Substitutions in a nanobody against a DUF1573 protein

An asparagine, able both to donate and to accept hydrogen bonds, sat in a loop of the target, a DUF1573 domain-containing protein from Bacteroidota. Facing it was the CDR3 loop of the binder, a nanobody of 119 residues. All structures and binding outcomes described here were predicted by computation rather than measured.

Target sequence: MKKHLYSLMILSLMTLGLNAQDNSKKAPAANPNAPEISFESEMHDYGTIPYGGNGTYEFKFTNTGKEPLVISNARGSCGCTVPSWPKEPILKGHTGVINVHYDTKRPGPFTKTVTVSSNGTTAEKVLTIKGVVESKEQTESGTPVKKDNSMAPKETSTPFAN

Starting binder sequence: QVQLQESGGGLVQPGGSLRLSCAASGFTLRSYVNYWVRQAPEKGLEWVSTIEPGGGSTYYKDSVKGRFTVSRDNAKNTLYLQMNSLKPEDAAQYYCATILLRSGGREYRGQGTQVTVSS

In silico complex, binder last:
């Protein structure tokens, strides 16, 4: 008698579970109206920047799909790269920016990424920043740059830094 | 089946308060981004507030910051919008919405609830 009662309860719970799972369907049909996050550029090169210089950049994007685009996260590849993103839905044809701050008190060359998660057709979009931060000594030792622009020494074919 | 049902709208005087509710079924609200939008007659949708999955960080449109509070009761699978110090410009149809990222980016939005602020 108890075994039959347990059997009936288990079947009832499985039926309820199946109904709930039907609502979340594993593989819905493709959404032809899905939002699409489209960046003007997916890479930014800061070039050479002074120690403590400006490490900010805005990656501009447009929602080229028809449904609202919601960004759920943006994550830098290191703590030195800090993104921020709009918290509102971006409607069809509207624009937004991913703001990126790189810690320019880290001398040397860098290449870092930001992974942007959204409900767009490309669920994770990778943005890249790169550049070279001068050492503190290079920036502070500052020979006056007389309009001749402190070009990198290896660029011998460019106009001289005068 | 995925459903969102708003309630708690009504008529209120300027300076009054309302609490909107959004009951979810067929999915767990805590697992996804939830947000409130509103639409006044002859206007487009306007974002009001977002609550993130998990820890529930909250964000607000500047014009409602300090007056509105979004929250989530995970046990009841219900999203709330507490609206204080209501102004005539807050009158609108209010919708709750959720994005299920792995469902082709589909937004699920309720039918809405009307908020009217008497002048």
């Amino acid at each position: 008698m108890k075994k039959h009662l347990y059997s009936l309860m288990i079947l009832s719970l499985m039926t309820l579970g199946l109904n709930a799972q039907d609502n979340s369907k594993k593989a819905p049909a493709a959404n032809p109206n899905a939002p699409e996050i489209s960046f003007e550029s997916e890479m930014h090169d800061y070039g050479t920047i002074p120690y403590g210089g400006n490490g900010t950049y805005e990656f501009k994007f447009t929602n080229t799909g028809k449904e609202p685009l919601v960004i759920s996260n943006a994550r830098g590849s290191c703590g030195c790269t800090v993104p921020s993103w709009p918290k509102e839905p971006i409607l069809k044809g509207h624009t937004g920016v991913i703001n990126v701050h790189y810690d320019t008190k880290r001398p040397g060359p860098f290449t870092k990424t930001v992974t942007v998660s959204s409900n767009g057709t490309t669920a994770e979009k990778v943005l890249t920043i790169k550049g070279v931060v001068e050492s503190k000594e290079q920036t502070e030792s500052g020979t006056p740059v007389k309009k001749d622009n402190s070009m990198a020494p290896k660029e011998t074919s460019t106009p001289f830094a005068n | 089946q995925v459903q969102l049902q708003e309630s708690g709208g009504g008529l209120v005087q300027p300076g009054g308060s309302l609490r909107l509710s959004c009951a979810a079924s067929g999915f767990t609200l805590r697992s996804y981004v939830n947000y409130w939008v509103r639409q006044a007659p002859e206007k487009g949708l306007e974002w009001v507030s977002t609550i993130e999955p998990g820890g529930g960080s909250t964000y607000y449109k500047d014009s409602v910051k300090g007056r509105f509070t979004v929250s989530r009761d995970n046990a009841k699978n219900t999203l709330y919008l507490q609206m204080n110090s209501l102004k005539p410009e807050d009158a609108a149809q209010y919708y709750c919405a959720t994005i299920l990222l792995r469902s082709g980016g589909r937004e699920y939005r309720g039918q809405g609830t009307q908020v009217t602020v008497s002048s």

Numbering ran sequentially along each chain, without an antibody scheme. The asparagine, target N119, initially touched binder I99, L101 and G105, while binder Y35, W47, T50 and Y59 met the target stretch from K87 to P89. Each trial altered the template, meaning the best design so far.

With I99M in CDR3, the binder was expected to bind far less tightly. Isoleucine had rested against target V70 and N119, whereas the methionine variant could not be placed reliably. A longer, more flexible side chain may have fitted this spot poorly. The starting design remained the template.

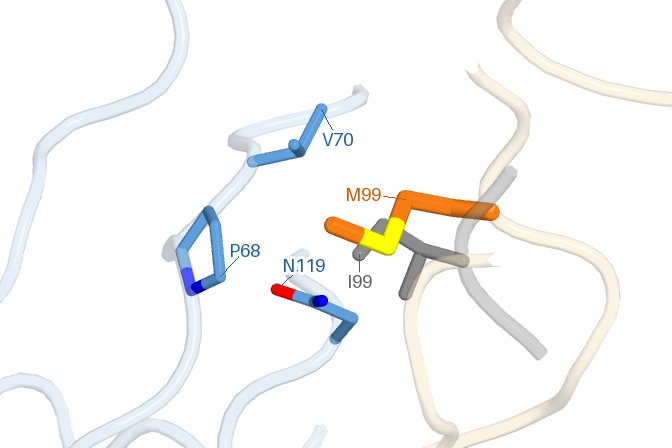
I99M is shown with target P68, V70 and N119, with the old side chain gray, the new one orange and target residues blue. The close-ups each come from a single predicted structure, whose polar contacts are dashed; only those that persist from model to model count as bonds in the text.

S103P, also in CDR3, was predicted to favor binding. Serine had only grazed target P28, but proline lay against target A123 in a shifted pose. Binder I99 gained target P68, binder L101 moved from target N119 to V70, and binder G104 formed a backbone hydrogen bond with target N119. Binder V33 and T50 lost their respective links to target V70 and K87. A small nonpolar side chain plausibly suited the target alanine. This variant became the template.

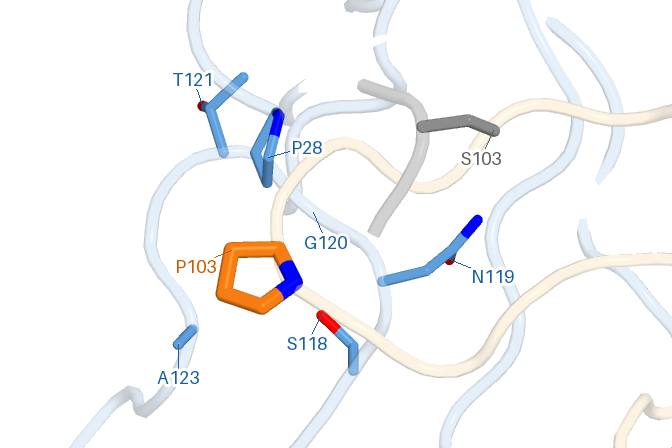
S103P is shown with target P28, S118 to T121 and A123, with the old binder laid onto the new pose.

As for P103R, predicted binding suffered. Arginine gave up the contact with target A123 without finding a steady partner, and the pose shifted, reversing the other contact changes that had come with proline. The template kept P103.

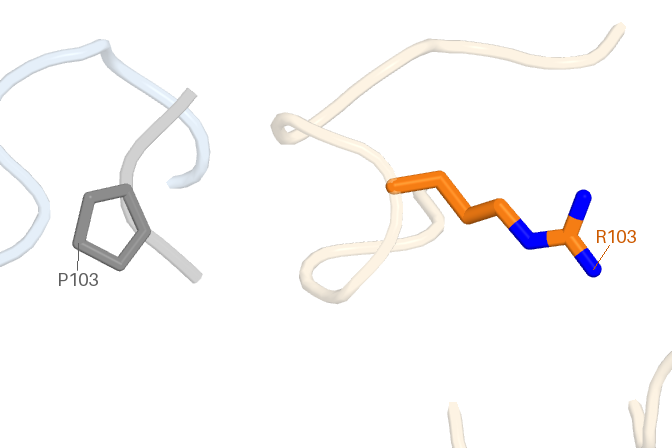
P103R is shown with the old binder laid onto the new pose and no target residue close enough to draw.

In the model, G104R appeared to leave the binder far worse at binding the target. The backbone of this CDR3 glycine had hydrogen-bonded to target N31, N119 and G120, and with arginine no dependable complex emerged. Having no side chain, glycine probably let the loop bend close to the target. It was retained.

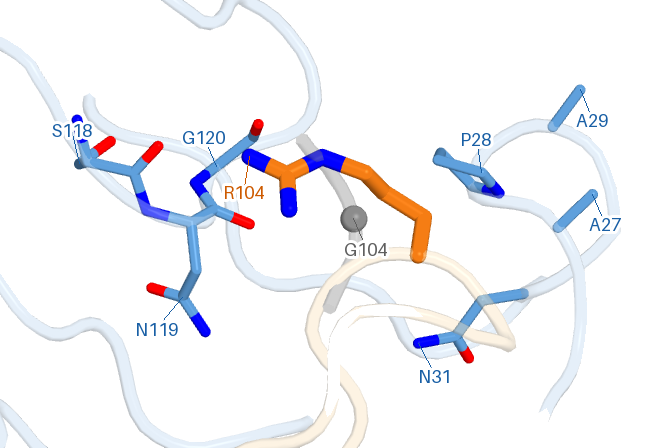
G104R is laid onto the earlier pose, near target residues including N31, N119 and G120.

With L100S in CDR3, the binder was expected to bind far more tightly. Leucine had merely brushed target N119, whereas serine made a backbone hydrogen bond to it. Binder G105 gained a backbone-to-backbone bond with the same asparagine and binder R106 a backbone bond to target E67, although binder G104 lost its bond to target G120. The smaller, polar residue may have let the loop settle into better hydrogen-bonding geometry. L100S joined S103P in the template.

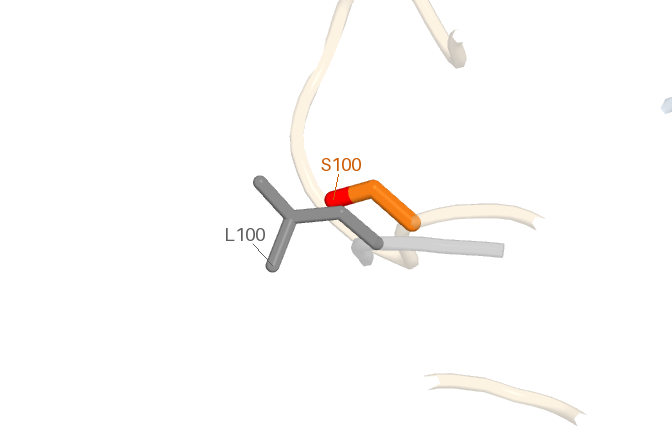
L100S is shown with no target residue close enough to draw.

The paired substitutions G104V and G105L were predicted to be strongly unfavorable. Both glycines had bonded to the backbone of target N119, and G104 also to target N31, but the variant had no trustworthy placement. Added bulk probably disturbed the loop, though the effects of the two changes could not be separated. Neither was kept.

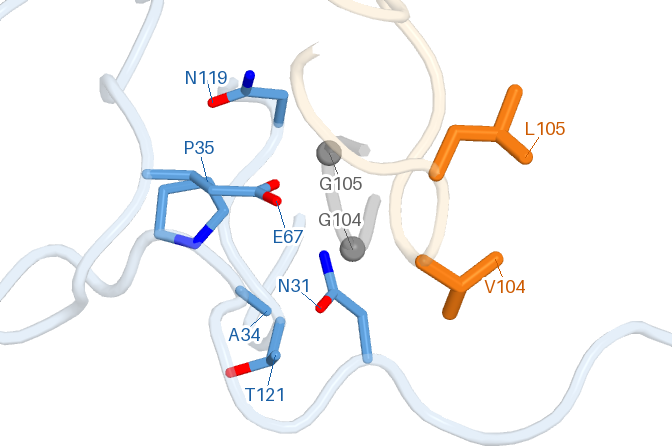
G104V and G105L are laid onto the earlier pose, near target residues including N31, E67 and N119.

For Y59N in CDR2, modelled binding was essentially unaffected. Tyrosine had leaned on target K87, which asparagine scarcely reached. Meanwhile binder W47 gained target L91, and binder G104 regained its bond to target G120. Either the ring contributed little or these gains offset its loss. The template was unchanged.

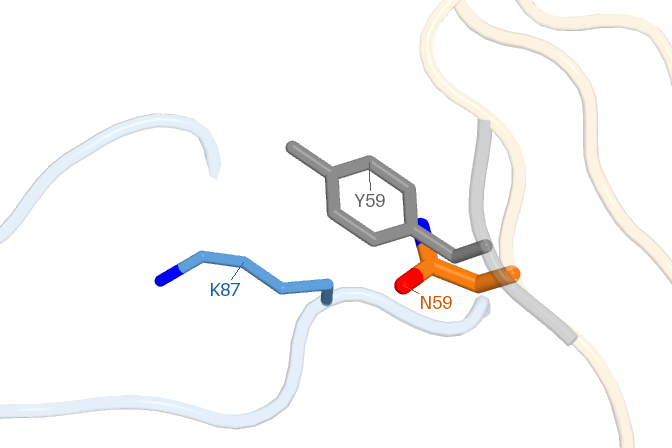
Y59N is shown beside target K87.

In the model, L101Q appeared to make the nanobody a poorer binder. This CDR3 leucine had packed against target V70, while glutamine only skimmed target V70, S72, S118 and N119. The bond from binder R106 to target E67 also disappeared. A polar amide was probably a weak match for the hydrophobic valine, and leucine stayed.

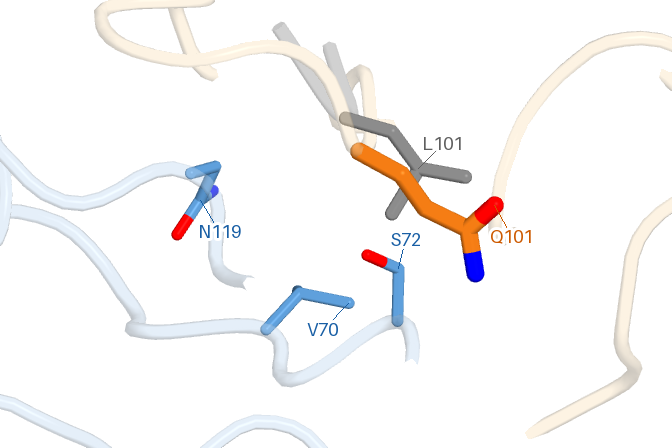
L101Q is shown with target V70, S72 and N119.

With S57K in CDR2, the binder was expected to bind about as tightly as before. Neither serine nor lysine held a lasting contact with the target, so the added charge apparently had nothing to act on. It was not carried forward.

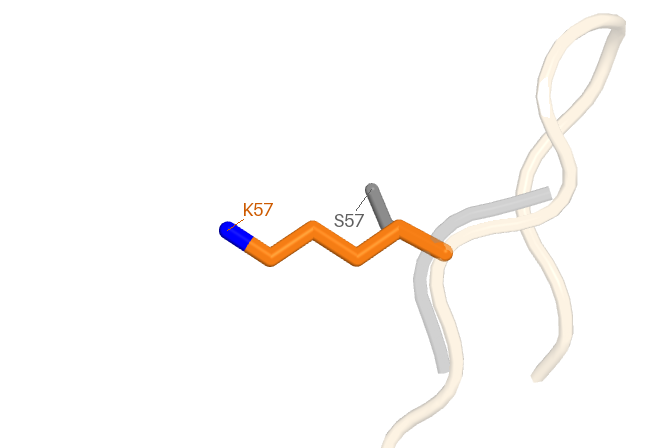
S57K is shown with no target residue within drawing distance.

Y35I in CDR1 was computed to be neutral for binding. Tyrosine had covered target P68 and P89, and isoleucine kept only P89. Binder I99, G104 and G105 gained contacts with target V70, G120 and N31, respectively, while binder R106 lost its bond to target E67. A smaller hydrophobic residue seemed adequate, but the template kept tyrosine.

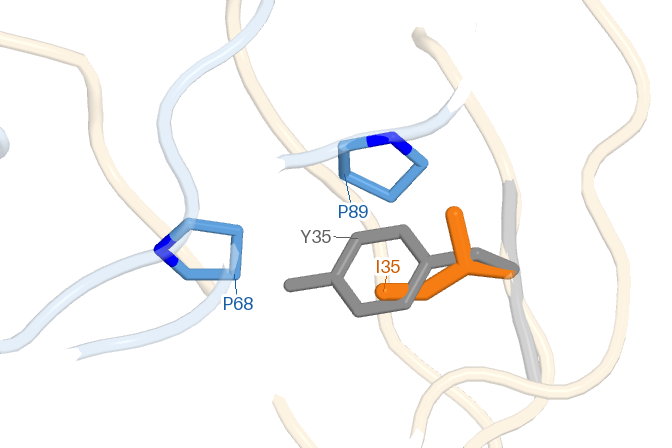
Y35I is shown with target P68 and P89, with the old binder laid onto the new pose.

In the case of G104S, predicted binding declined. Serine preserved the backbone bonds to target N31 and N119 and added one to target G120. Binder G105 also gained a bond to target N31, while binder R106 lost its bond to target E67. These contacts did not readily explain the decline, which may have reflected a loop shape easier for glycine to adopt. Glycine stayed.

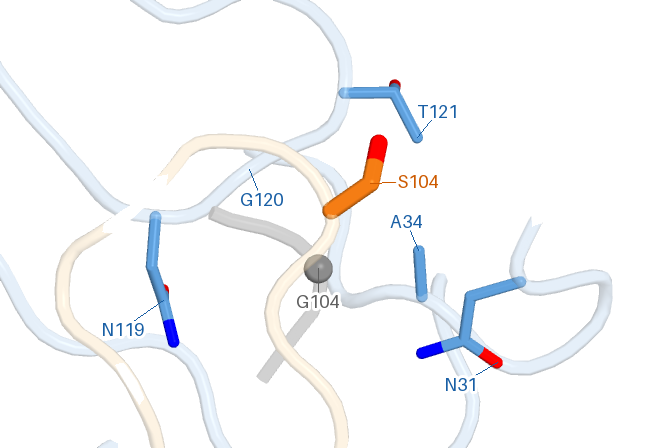
G104S is shown with target N31, A34 and N119 to T121.

In the model, Y35K appeared to leave the binder much less able to bind. Tyrosine had lain over target P68 and P89, and the lysine variant found no convincing pose. Since isoleucine had been tolerated, the likely problem was a charge beside two nonpolar proline rings, more than the missing aromatic group. Y35K was dropped.

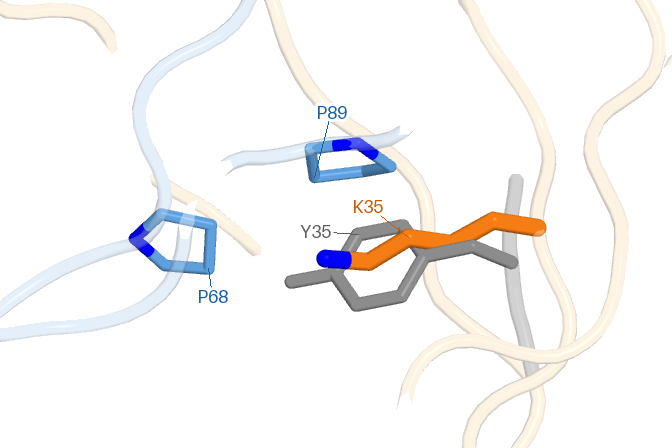
Y35K is shown with target P68 and P89.

With T50F in CDR2, the binder was expected to bind less tightly. Threonine had hardly reached target P89, whereas phenylalanine pressed against target E88 and P89. However, binder Y35 and W47 both lost that proline, binder R106 lost its bond to target E67, and binder E107 came near the like charge of that glutamate. The large ring seemed to gain contact at its neighbors' expense, and it was not kept.

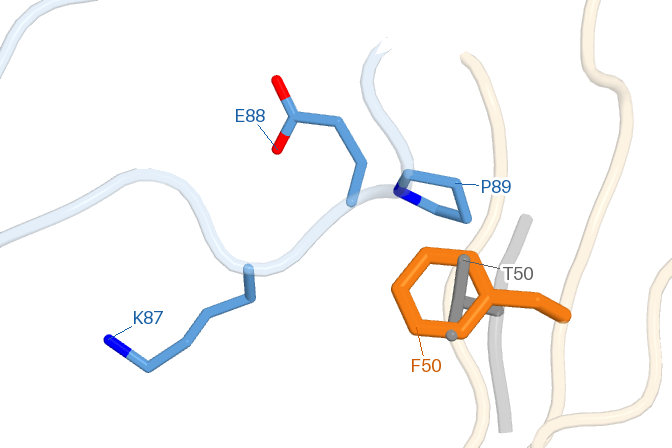
T50F is shown with target K87, E88 and P89.

R106H in CDR3 was predicted to be neutral. Histidine lost the packing that arginine had made against target N31 but preserved the backbone hydrogen bond to target E67, suggesting that the main chain mattered more than the side chain here. The template retained arginine.

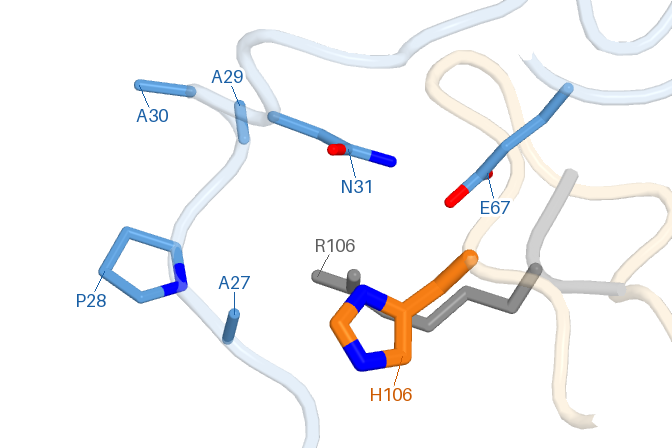
R106H is shown with target A27 to N31 and E67.

When Y32R in CDR1 and T50N in CDR2 were made together, modelled binding improved. Neither residue at binder position 32 touched the target steadily. At position 50, a glancing contact with target P89 became proper packing, and the asparagine hydrogen-bonded to the backbone of target K87. Binder framework residue V37 also gained target L91. The contacts pointed toward the compact amide of N50, but neither substitution was tested alone. Both entered the template.

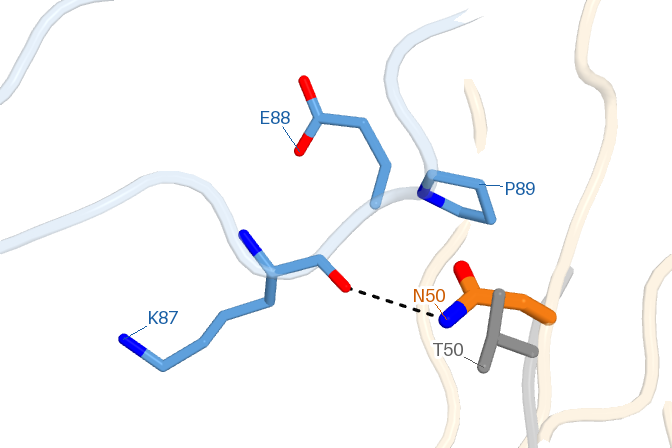
T50N is shown with target K87, E88 and P89.

In the model, P103A appeared to leave the binder no better or worse at binding. Alanine sat against target A123 as proline had. Given the poorer results for serine and arginine, this suggested that a small nonpolar contact counted for more than the rigidity of proline. P103 stayed.

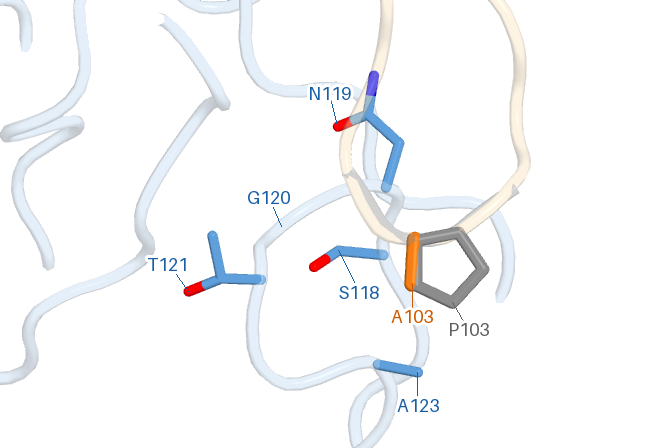
P103A is shown with target S118 to T121 and A123.

With G104K, the binder was expected to hold the target less tightly. Lysine kept the backbone bonds to target N31 and N119 and added packing against target A34 and T121, but lost the bond to target G120. The bonds from binder G105 to target N119 and from binder R106 to target E67 went too. The new packing apparently could not pay for disturbing the loop, and glycine remained.

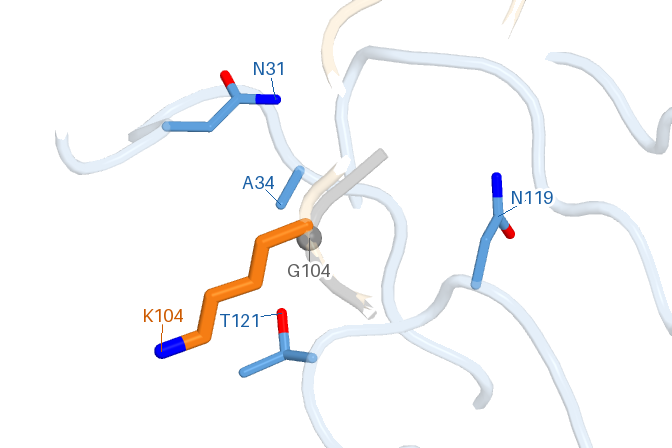
G104K is shown with target N31, A34, N119 and T121.

R102I in CDR3 was computed to be neutral for binding. Arginine and isoleucine each made only faint contact with target N119, which may explain why exchanging a charged group for a hydrophobic one mattered little. The template did not change.

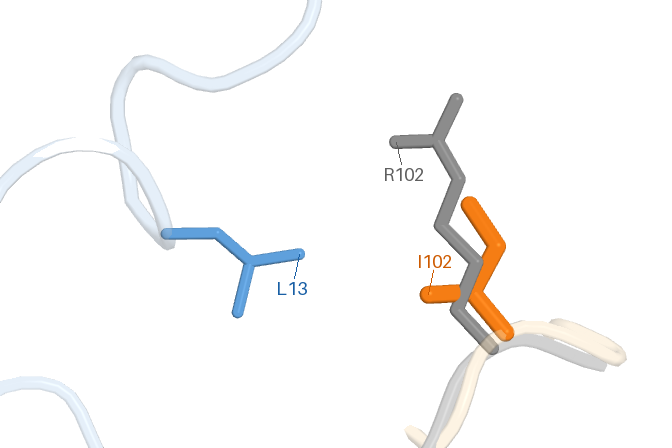
R102I is shown with target L13.

The best design overall carried Y32R, T50N, L100S and S103P. It had a confidently modelled interface and was predicted to bind far better than the starting nanobody.

Final binder sequence: QVQLQESGGGLVQPGGSLRLSCAASGFTLRSRVNYWVRQAPEKGLEWVSNIEPGGGSTYYKDSVKGRFTVSRDNAKNTLYLQMNSLKPEDAAQYYCATISLRPGGREYRGQGTQVTVSS

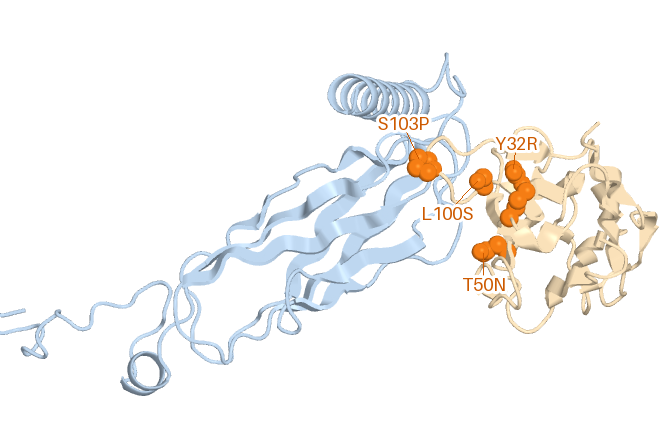
The whole final complex is shown with the target pale blue, the binder pale orange and side chains that differ from the start as orange spheres.

Against this target, the predictions favored a CDR3 that made its hydrogen bonds through the backbone, with binder S100, G104 and G105 engaging target N119, binder G104 also reaching target N31 and G120, and binder R106 and E107 engaging target E67. Serine did much better than leucine at binder position 100, and glycine beat every replacement tried at 104, while 105 was never varied alone. Around this network, the predictions preferred nonpolar binder side chains: isoleucine at 99 against target P68, leucine at 101 against target V70, and proline or alanine at 103 against target A123.

On the target patch from K87 to L91, the favored design used binder framework residues V37, L45 and W47 for packing, a hydrophobic residue at 35, and asparagine at 50, which was tested only alongside R32. Binder positions 57, 59, 102 and 106 each tolerated the one substitution tried. The predictions argued most strongly against methionine at 99, lysine at 35, arginine at 104 and bulky residues at 104 and 105 together, and also against phenylalanine at 50, glutamine at 101 and arginine at 103.